# Mutating a nanobody against a nucleotidyltransferase domain

The nanobody covered a surface of a PVC group nucleotidyltransferase domain-containing protein made of strands, adjoining helices and the C-terminal tail, where charged side chains lay among hydrophobic ones. Structures and outcomes were computed rather than measured, so every statement about binding is a prediction from a modeled interface.

Target: MIMRQVQQYVDRLADQFHPERVILFGSMAEGRATADSDVDLMVVMAGAQNGADRALEIRRRIPRSFPLDLIVKTPGEVRRGVQDRDGFICSVLERGKVLYEKRR

Starting nanobody: QVQLVETGGGLVQAGGSLRLSCAASGRTSSNLDYAWFRQAPGTEREFVALIDSKGDTDYADSVKGRFVISRDNDKNMAYLQMNSLKSEDTAIYYCGASYFVTSGAEDLEEYMHYWGQGTQVTVSS

Predicted starting complex, target first:
């Protein structure tokens, strides 16, 4: 049930913001979620140089029925994270569950 | 991190078939997208085919209907089945991998996080 609500949220996010990719990470992506777990999403979006501002805009415009941690990164930030072997970015990419992917 | 090794290249007669393999090793993930590119002498490297982490595919117009990209996540492999080969398909074929492909990008090549060293395909008439 909760994953259906999360997917519906992501679909609405994709329709309004047109991200490159939305990735579920953390305990829910790894099958360790409890009733108290947050939903952790990374949104990869071009032109979102101030990710915190962008995350606030998304949270304001798209209602949700679950606790949500939202992180917004640009494609360049992700590429740099891979190049630099950034532990957080690499973990999200390697172990996260891709809920939305824009086609080329 | 992730190493890509292409195999399956070689010499083949026009009209024939060949299957290329791309083996990923290291810190691999089923979240990787795989793509094939090719480069003939004196030309720029060009996109051939893409398979994303969900299994959706895309092809260059020049190979549509003749080439099929596929993947096996359990083996960390991507494949390119090349049918009805033409002399124009002669090139070094490169496997690339990425955690995402940016829509609207000018050159998909720029977004590959990892590259193989390439395998030669030669199509004789």
């Amino acid at each position: 049930m909760i994953m259906r609500q999360v997917q519906q949220y992501v679909d609405r996010l994709a329709d309004q913001f047109h991200p490159e990719r939305v990735i579920l990470f953390g305990s829910m992506a790894e099958g360790r979620a409890t009733a108290d777990s947050d939903v952790d999403l990374m949104v990869v979006m071009a032109g979102a140089q101030n990710g915190a501002d962008r995350a606030l805009e998304i949270r304001r415009r798209i209602p949700r029925s679950f606790p949500l941690d939202l992180i917004v990164k640009t494609p360049g930030e992700v590429r740099r994270g891979v190049q630099d072997r950034d532990g957080f970015i690499c973990s999200v990419l390697e172990r996260g569950k891709v809920l939305y992917e824009k086609r080329r | 991190q992730v190493q890509l090794v292409e195999t399956g290249g070689g010499l083949v007669q026009a009209g024939g078939s060949l299957r290329l393999s791309c083996a990923a090793s290291g810190r691999t993930s089923s979240n990787l997208d795989y793509a094939w590119f090719r480069q003939a002498p004196g030309t720029e490297r060009e996109f051939v085919a893409l398979i994303d982490s969900k299994g959706d595919t895309d092809y260059a117009d020049s190979v549509k209907g003749r080439f099929v990209i596929s993947r096996d996540n359990d083996k960390n492999m991507a494949y390119l089945q090349m049918n009805s080969l033409k002399s124009e398909d002669t090139a070094i074929y490169y496997c690339g991998a990425s955690y995402f492909v940016t829509s609207g990008a000018e050159d998909l090549e720029e977004y590959m996080h990892y590259w193989g060293q390439g395998t030669q395909v030669t199509v004789s008439s």

Numbering is sequential along each chain and follows no antibody scheme. All mutations were in the nanobody, each made on the working design, the best so far.

## Step 1: N31→D and D58→E

N31 (CDR1) hydrogen-bonded to the backbone of target L93 and G96, while D58 (CDR2) grazed target R104. Predicted binding by the variant trailed that of the working design. No reliable pose emerged. Aspartate cannot donate hydrogen bonds as asparagine does, a possible cause, though neither mutation was tested alone.

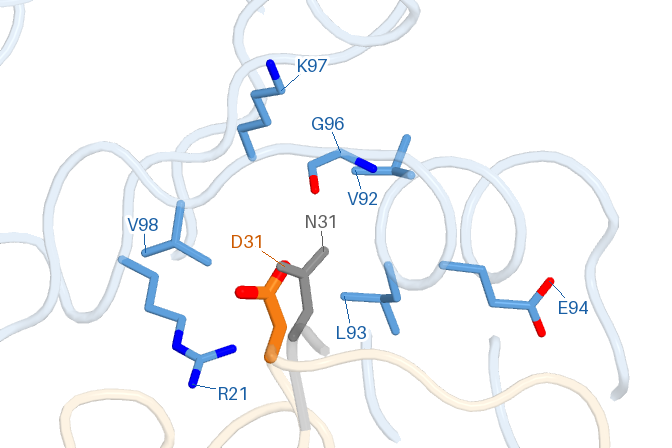
N31→D near target L93, E94 and G96, with the old side chain gray, the new one orange and target residues blue. Here and below, any dashes link polar atoms that lie close in one sampled model; some don't hold up in repeat predictions, and the text doesn't count them.

## Step 2: T57→V

T57 (CDR2) had no lasting target contact. Against the working design, T57→V was predicted to leave binding about the same. Valine also made no steady contact, suggesting the hydroxyl mattered little. Threonine stayed.

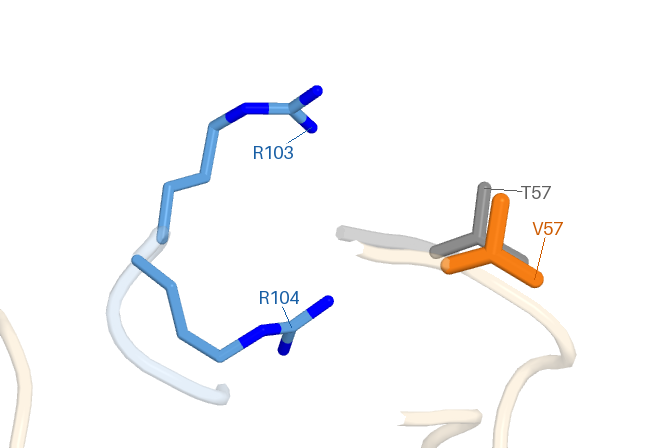
T57→V with target R103 and R104.

## Step 3: D58→N and Y99→W

D58 brushed target R104. Y99 (CDR3) lay against target L93 and E94, its backbone hydrogen-bonded to target R21. The variant was expected to bind more weakly than the working design. It could not be placed reliably, so contacts could not explain the loss.

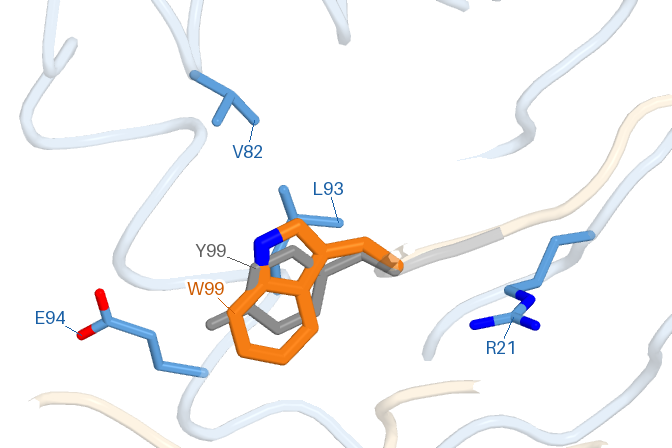
Y99→W with target R21, V82, L93 and E94.

## Step 4: D56→L and Y114→G

D56 (CDR2) and Y114 (CDR3) only skimmed target R103 and V82, respectively. The prediction for this pair: a worse binder. No dependable pose was found. Glycine may have loosened the base of CDR3, or leucine may have suited its polar surroundings poorly.

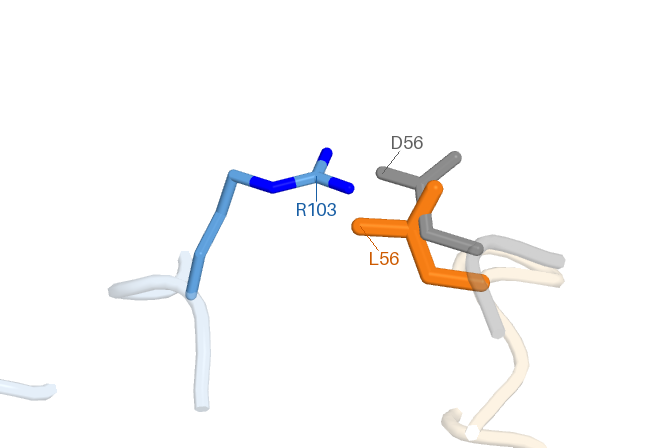
D56→L with target R103.

## Step 5: Y114→F

This mutation removed the hydroxyl from Y114, which had marginal contact with target V82. Predicted binding resembled that of the working design. Phenylalanine made no persistent contact, and the hydroxyl appeared dispensable. The starting sequence remained the working design.

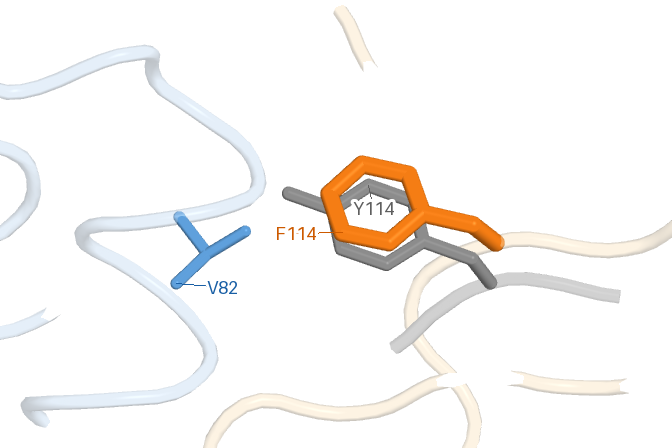
Y114→F with target V82.

## Step 6: Y99→K and Y111→I

Y99 rested on target L93 and E94, while Y111 (CDR3) hardly reached target R79. Against the working design, the pair was predicted to give a poorer binder. The pose was uncertain. Losing either aromatic ring could have cost packing or loop support.

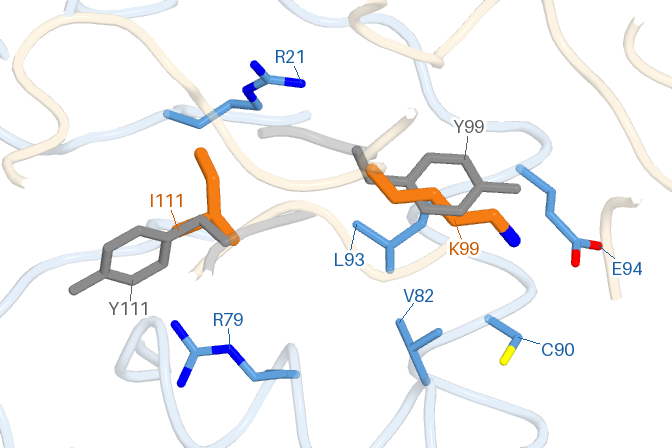
Y99→K and Y111→I laid onto the earlier design's pose, with target R21, R79, L93 and E94.

## Step 7: D56→N and Y111→W

D56 and Y111 had only glancing contacts, with target R103 and R79, respectively. The variant was expected to bind more tightly and became the working design.

W111 packed against target P75 and R79, while N56 made no steady contact. Nanobody T102 gained hydrogen bonds to target E20 and R104, although nanobody D33 lost its salt bridge to target R21, and D52 and S53 lost contact with target E101. The larger ring plausibly covered the helix better, but its contribution was not isolated.

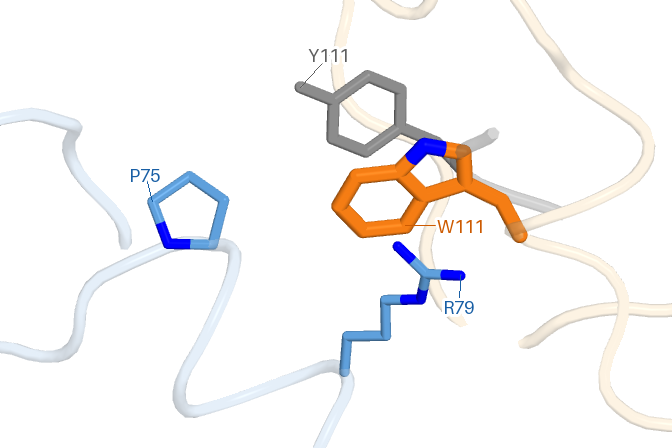
Y111→W with target P75 and R79.

## Step 8: K54→L and Y99→W

K54 (CDR2) leaned on target V98 and hydrogen-bonded to its backbone. Y99 still contacted target R21, L93 and E94. The prediction: a far better binder. Both mutations were carried forward.

L54 spread across target V98, Y100 and E101, and W99 kept the tyrosine's contacts. The links from nanobody D33, D52 and S53 returned. Leucine probably suited this largely hydrophobic stretch of strand, though credit could not be divided. Y99→W had also been in the weaker variant of step 3, so its companion mutation or the background apparently mattered.

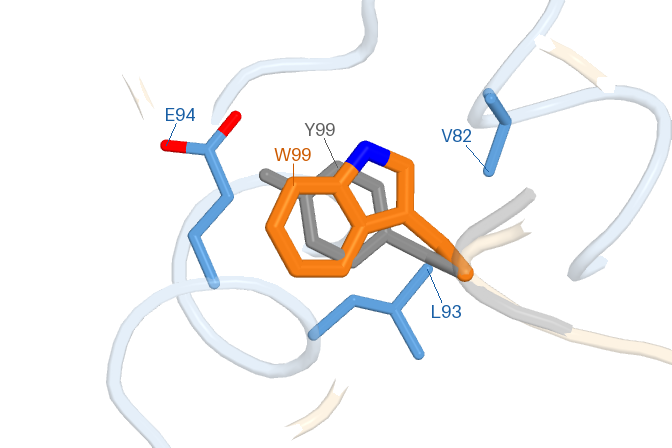
Y99→W with target V82, L93 and E94.

## Step 9: D52→A

D52 (CDR2) pressed against target E101, bringing negative charges together. Predicted binding by the D52→A variant surpassed that of the working design, which it replaced.

Alanine only grazed target R21 and E101. Nanobody S53 traded its earlier hydrogen bond to target E101 for one through its backbone, and L54 added another, while W99 lost its bond to target R21. Removing the repulsion likely let CDR2 settle against the strand.

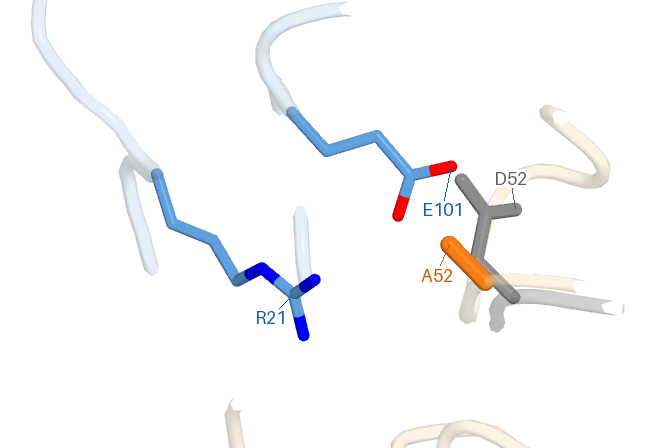
D52→A with target R21 and E101.

## Step 10: N56→S and T102→A

N56 now hydrogen-bonded to target E101 through both side chain and backbone. T102 (CDR3) bonded to target E20 and R104 and touched target P75. The pair was predicted to leave binding essentially unchanged and was not kept.

S56 retained the backbone bond and reached the backbone of target R104, whereas A102 kept only faint contacts. Other contacts around target R104 rearranged, so gains may have offset losses.

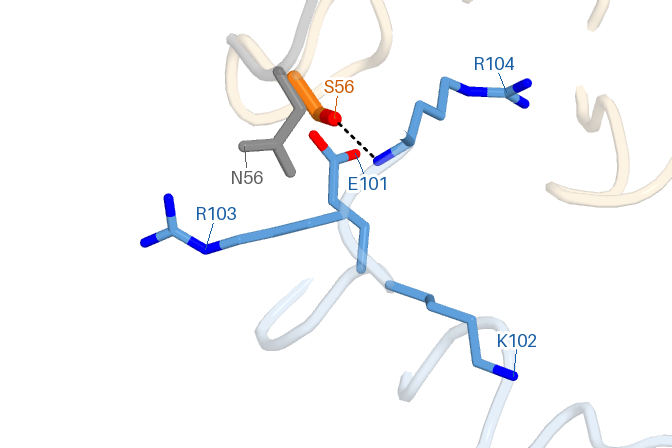
N56→S with target E101, K102, R103 and R104.

## Step 11: S103→T and M112→Y

S103 (CDR3) hydrogen-bonded to target E20 and lay against target K102 and R104. M112 (CDR3) had no stable contact. The variant was expected to bind more tightly and became the working design.

T103 preserved the serine's contacts and added packing on target E20, while Y112 made no lasting contact. Target R104 changed partners, gaining nanobody L50 and V101 but losing several bonds, including a salt bridge to nanobody D58. Threonine's extra methyl may have improved the fit, though an indirect effect of Y112 remained possible.

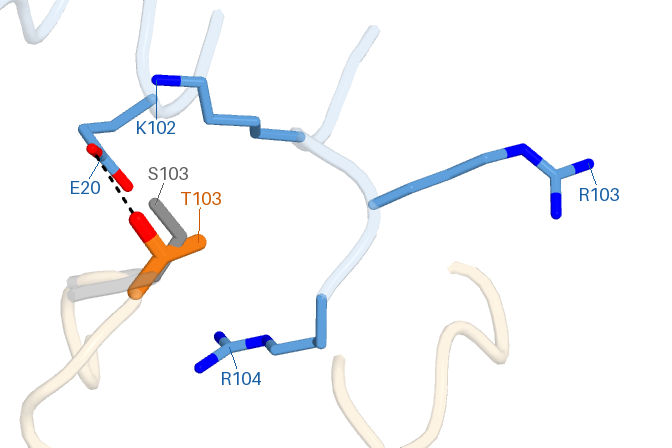
S103→T with target E20, K102, R103 and R104.

## Step 12: S29→A

S29 (CDR1) hydrogen-bonded to the backbone of target E94. The prediction: no appreciable change in binding. Alanine lost the bond, which was perhaps worth little where water could replace it. Serine was retained.

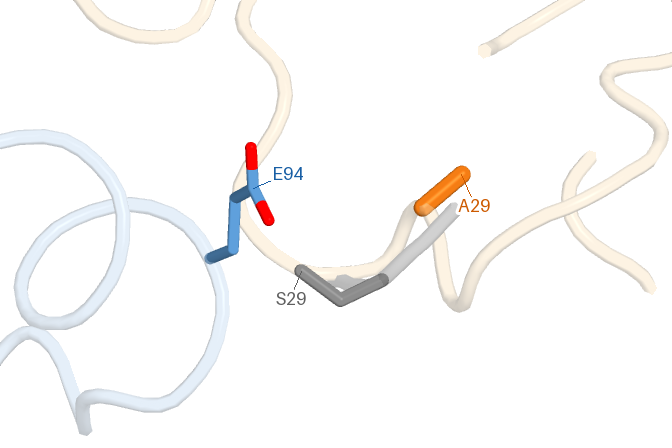
S29→A with target E94.

## Step 13: D33→E and D58→A

D33 (CDR1) formed a salt bridge with target R21 while close to the like-charged target E101. D58 rested against target R104. Predicted binding fell below that of the working design.

E33 kept the bridge without the nearby like charge, and A58 still touched target R104, so contacts did not explain the decline. Every variant replacing D58 had fared worse, but each carried a second mutation.

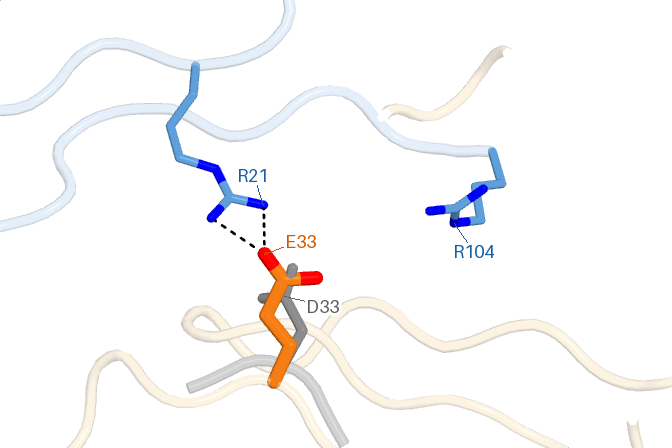
D33→E with target R21 and R104.

## Step 14: L50→E and F100→M

L50 (CDR2) touched target R104. F100 (CDR3) nestled among target E20, R21, V44, P75 and V78. Against the working design, the pair was predicted to yield a poorer binder.

E50 formed a salt bridge with target R104, but nanobody E106 lost its own, and M100 no longer reached target P75. One bridge may simply have replaced another, while flexible methionine probably filled the site less well than a ring.

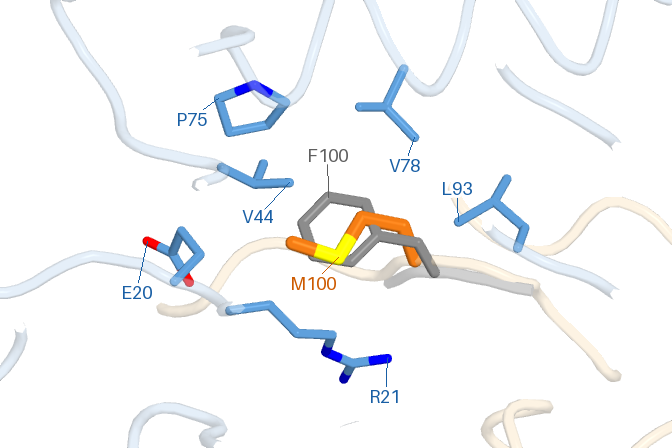
F100→M with target E20, R21, V44, P75 and V78.

## Step 15: R27→Y

R27 (CDR1) formed a salt bridge with target E94 but also approached the positive target R95. The variant was expected to bind about as tightly as the working design and was not adopted. Tyrosine made no steady contact, so the lost attraction and repulsion may have roughly canceled.

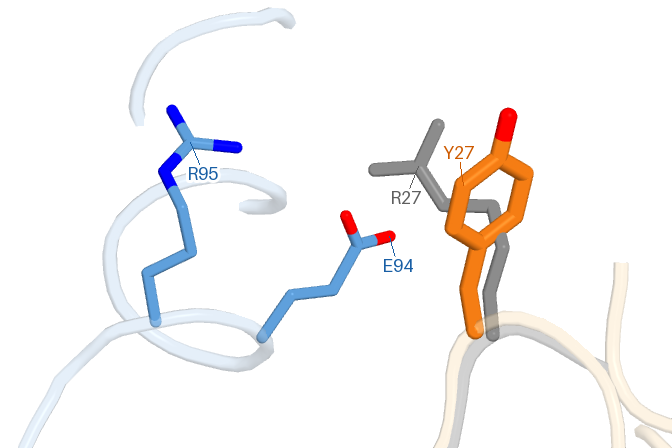
R27→Y with target E94 and R95.

## Step 16: L54→F and F100→L

L54 covered target V98, Y100 and E101, while F100 contacted target E20, R21, V44, P75 and V78. The prediction: a far worse binder.

F54 additionally touched target L99, but neighboring nanobody S53, G55 and N56 lost their backbone bonds to target E101. L100 no longer reached target E20 or V44. The bulkier residue may have displaced CDR2 while the smaller one left its site underfilled, though their effects were not separated.

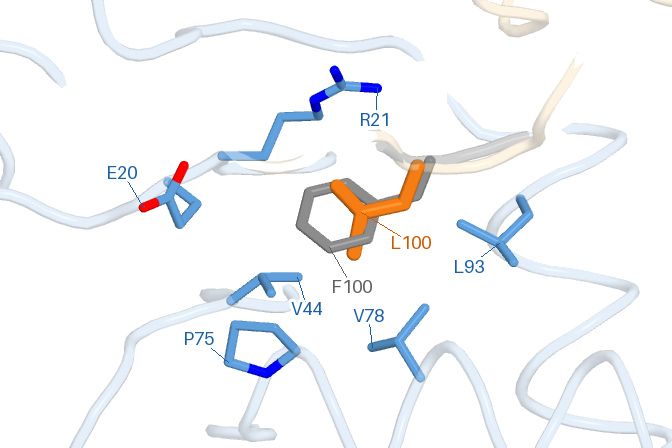
F100→L with target E20, R21, V44, P75 and V78.

## The resulting design

The best design came from step 11 and carried D52→A, K54→L, D56→N, Y99→W, S103→T, Y111→W and M112→Y. It had a confidently modeled interface and was predicted to bind far better than the starting nanobody.

Final nanobody: QVQLVETGGGLVQAGGSLRLSCAASGRTSSNLDYAWFRQAPGTEREFVALIASLGNTDYADSVKGRFVISRDNDKNMAYLQMNSLKSEDTAIYYCGASWFVTTGAEDLEEWYHYWGQGTQVTVSS

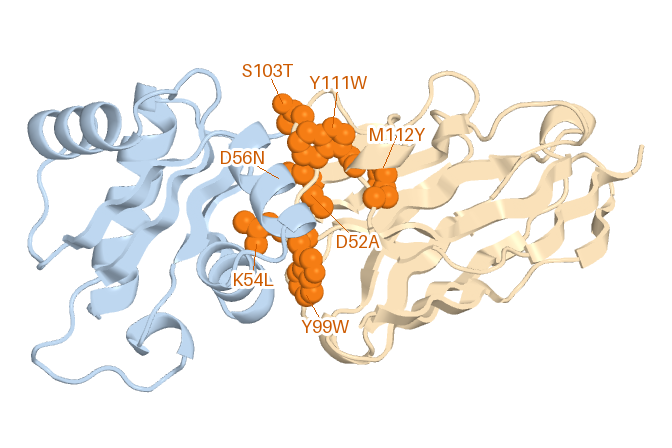
The final complex, with the target pale blue, the nanobody pale orange and side chains that differ from the start as orange spheres.

## What the target wants from a binder

The predictions favored aromatic side chains in CDR3: F100 against target R21, V44, P75 and V78, W99 against target L93 and E94, and W111 against target P75 and R79. Nanobody T103 supplied a small hydroxyl-bearing side chain for target E20. In CDR2, they favored leucine at 54 over target V98 and Y100, and a small, uncharged residue at 52, with the loop's backbone bonded to target E101. Nanobody positions 27, 29 and 57 tolerated the substitutions tried.

The clearest feature to avoid was an acid at nanobody position 52, facing target E101. Nonaromatic residues at 99 or 100, phenylalanine at 54, and replacements of N31, D33 or D58 all accompanied weaker predicted binding, although those warnings rested on paired mutations.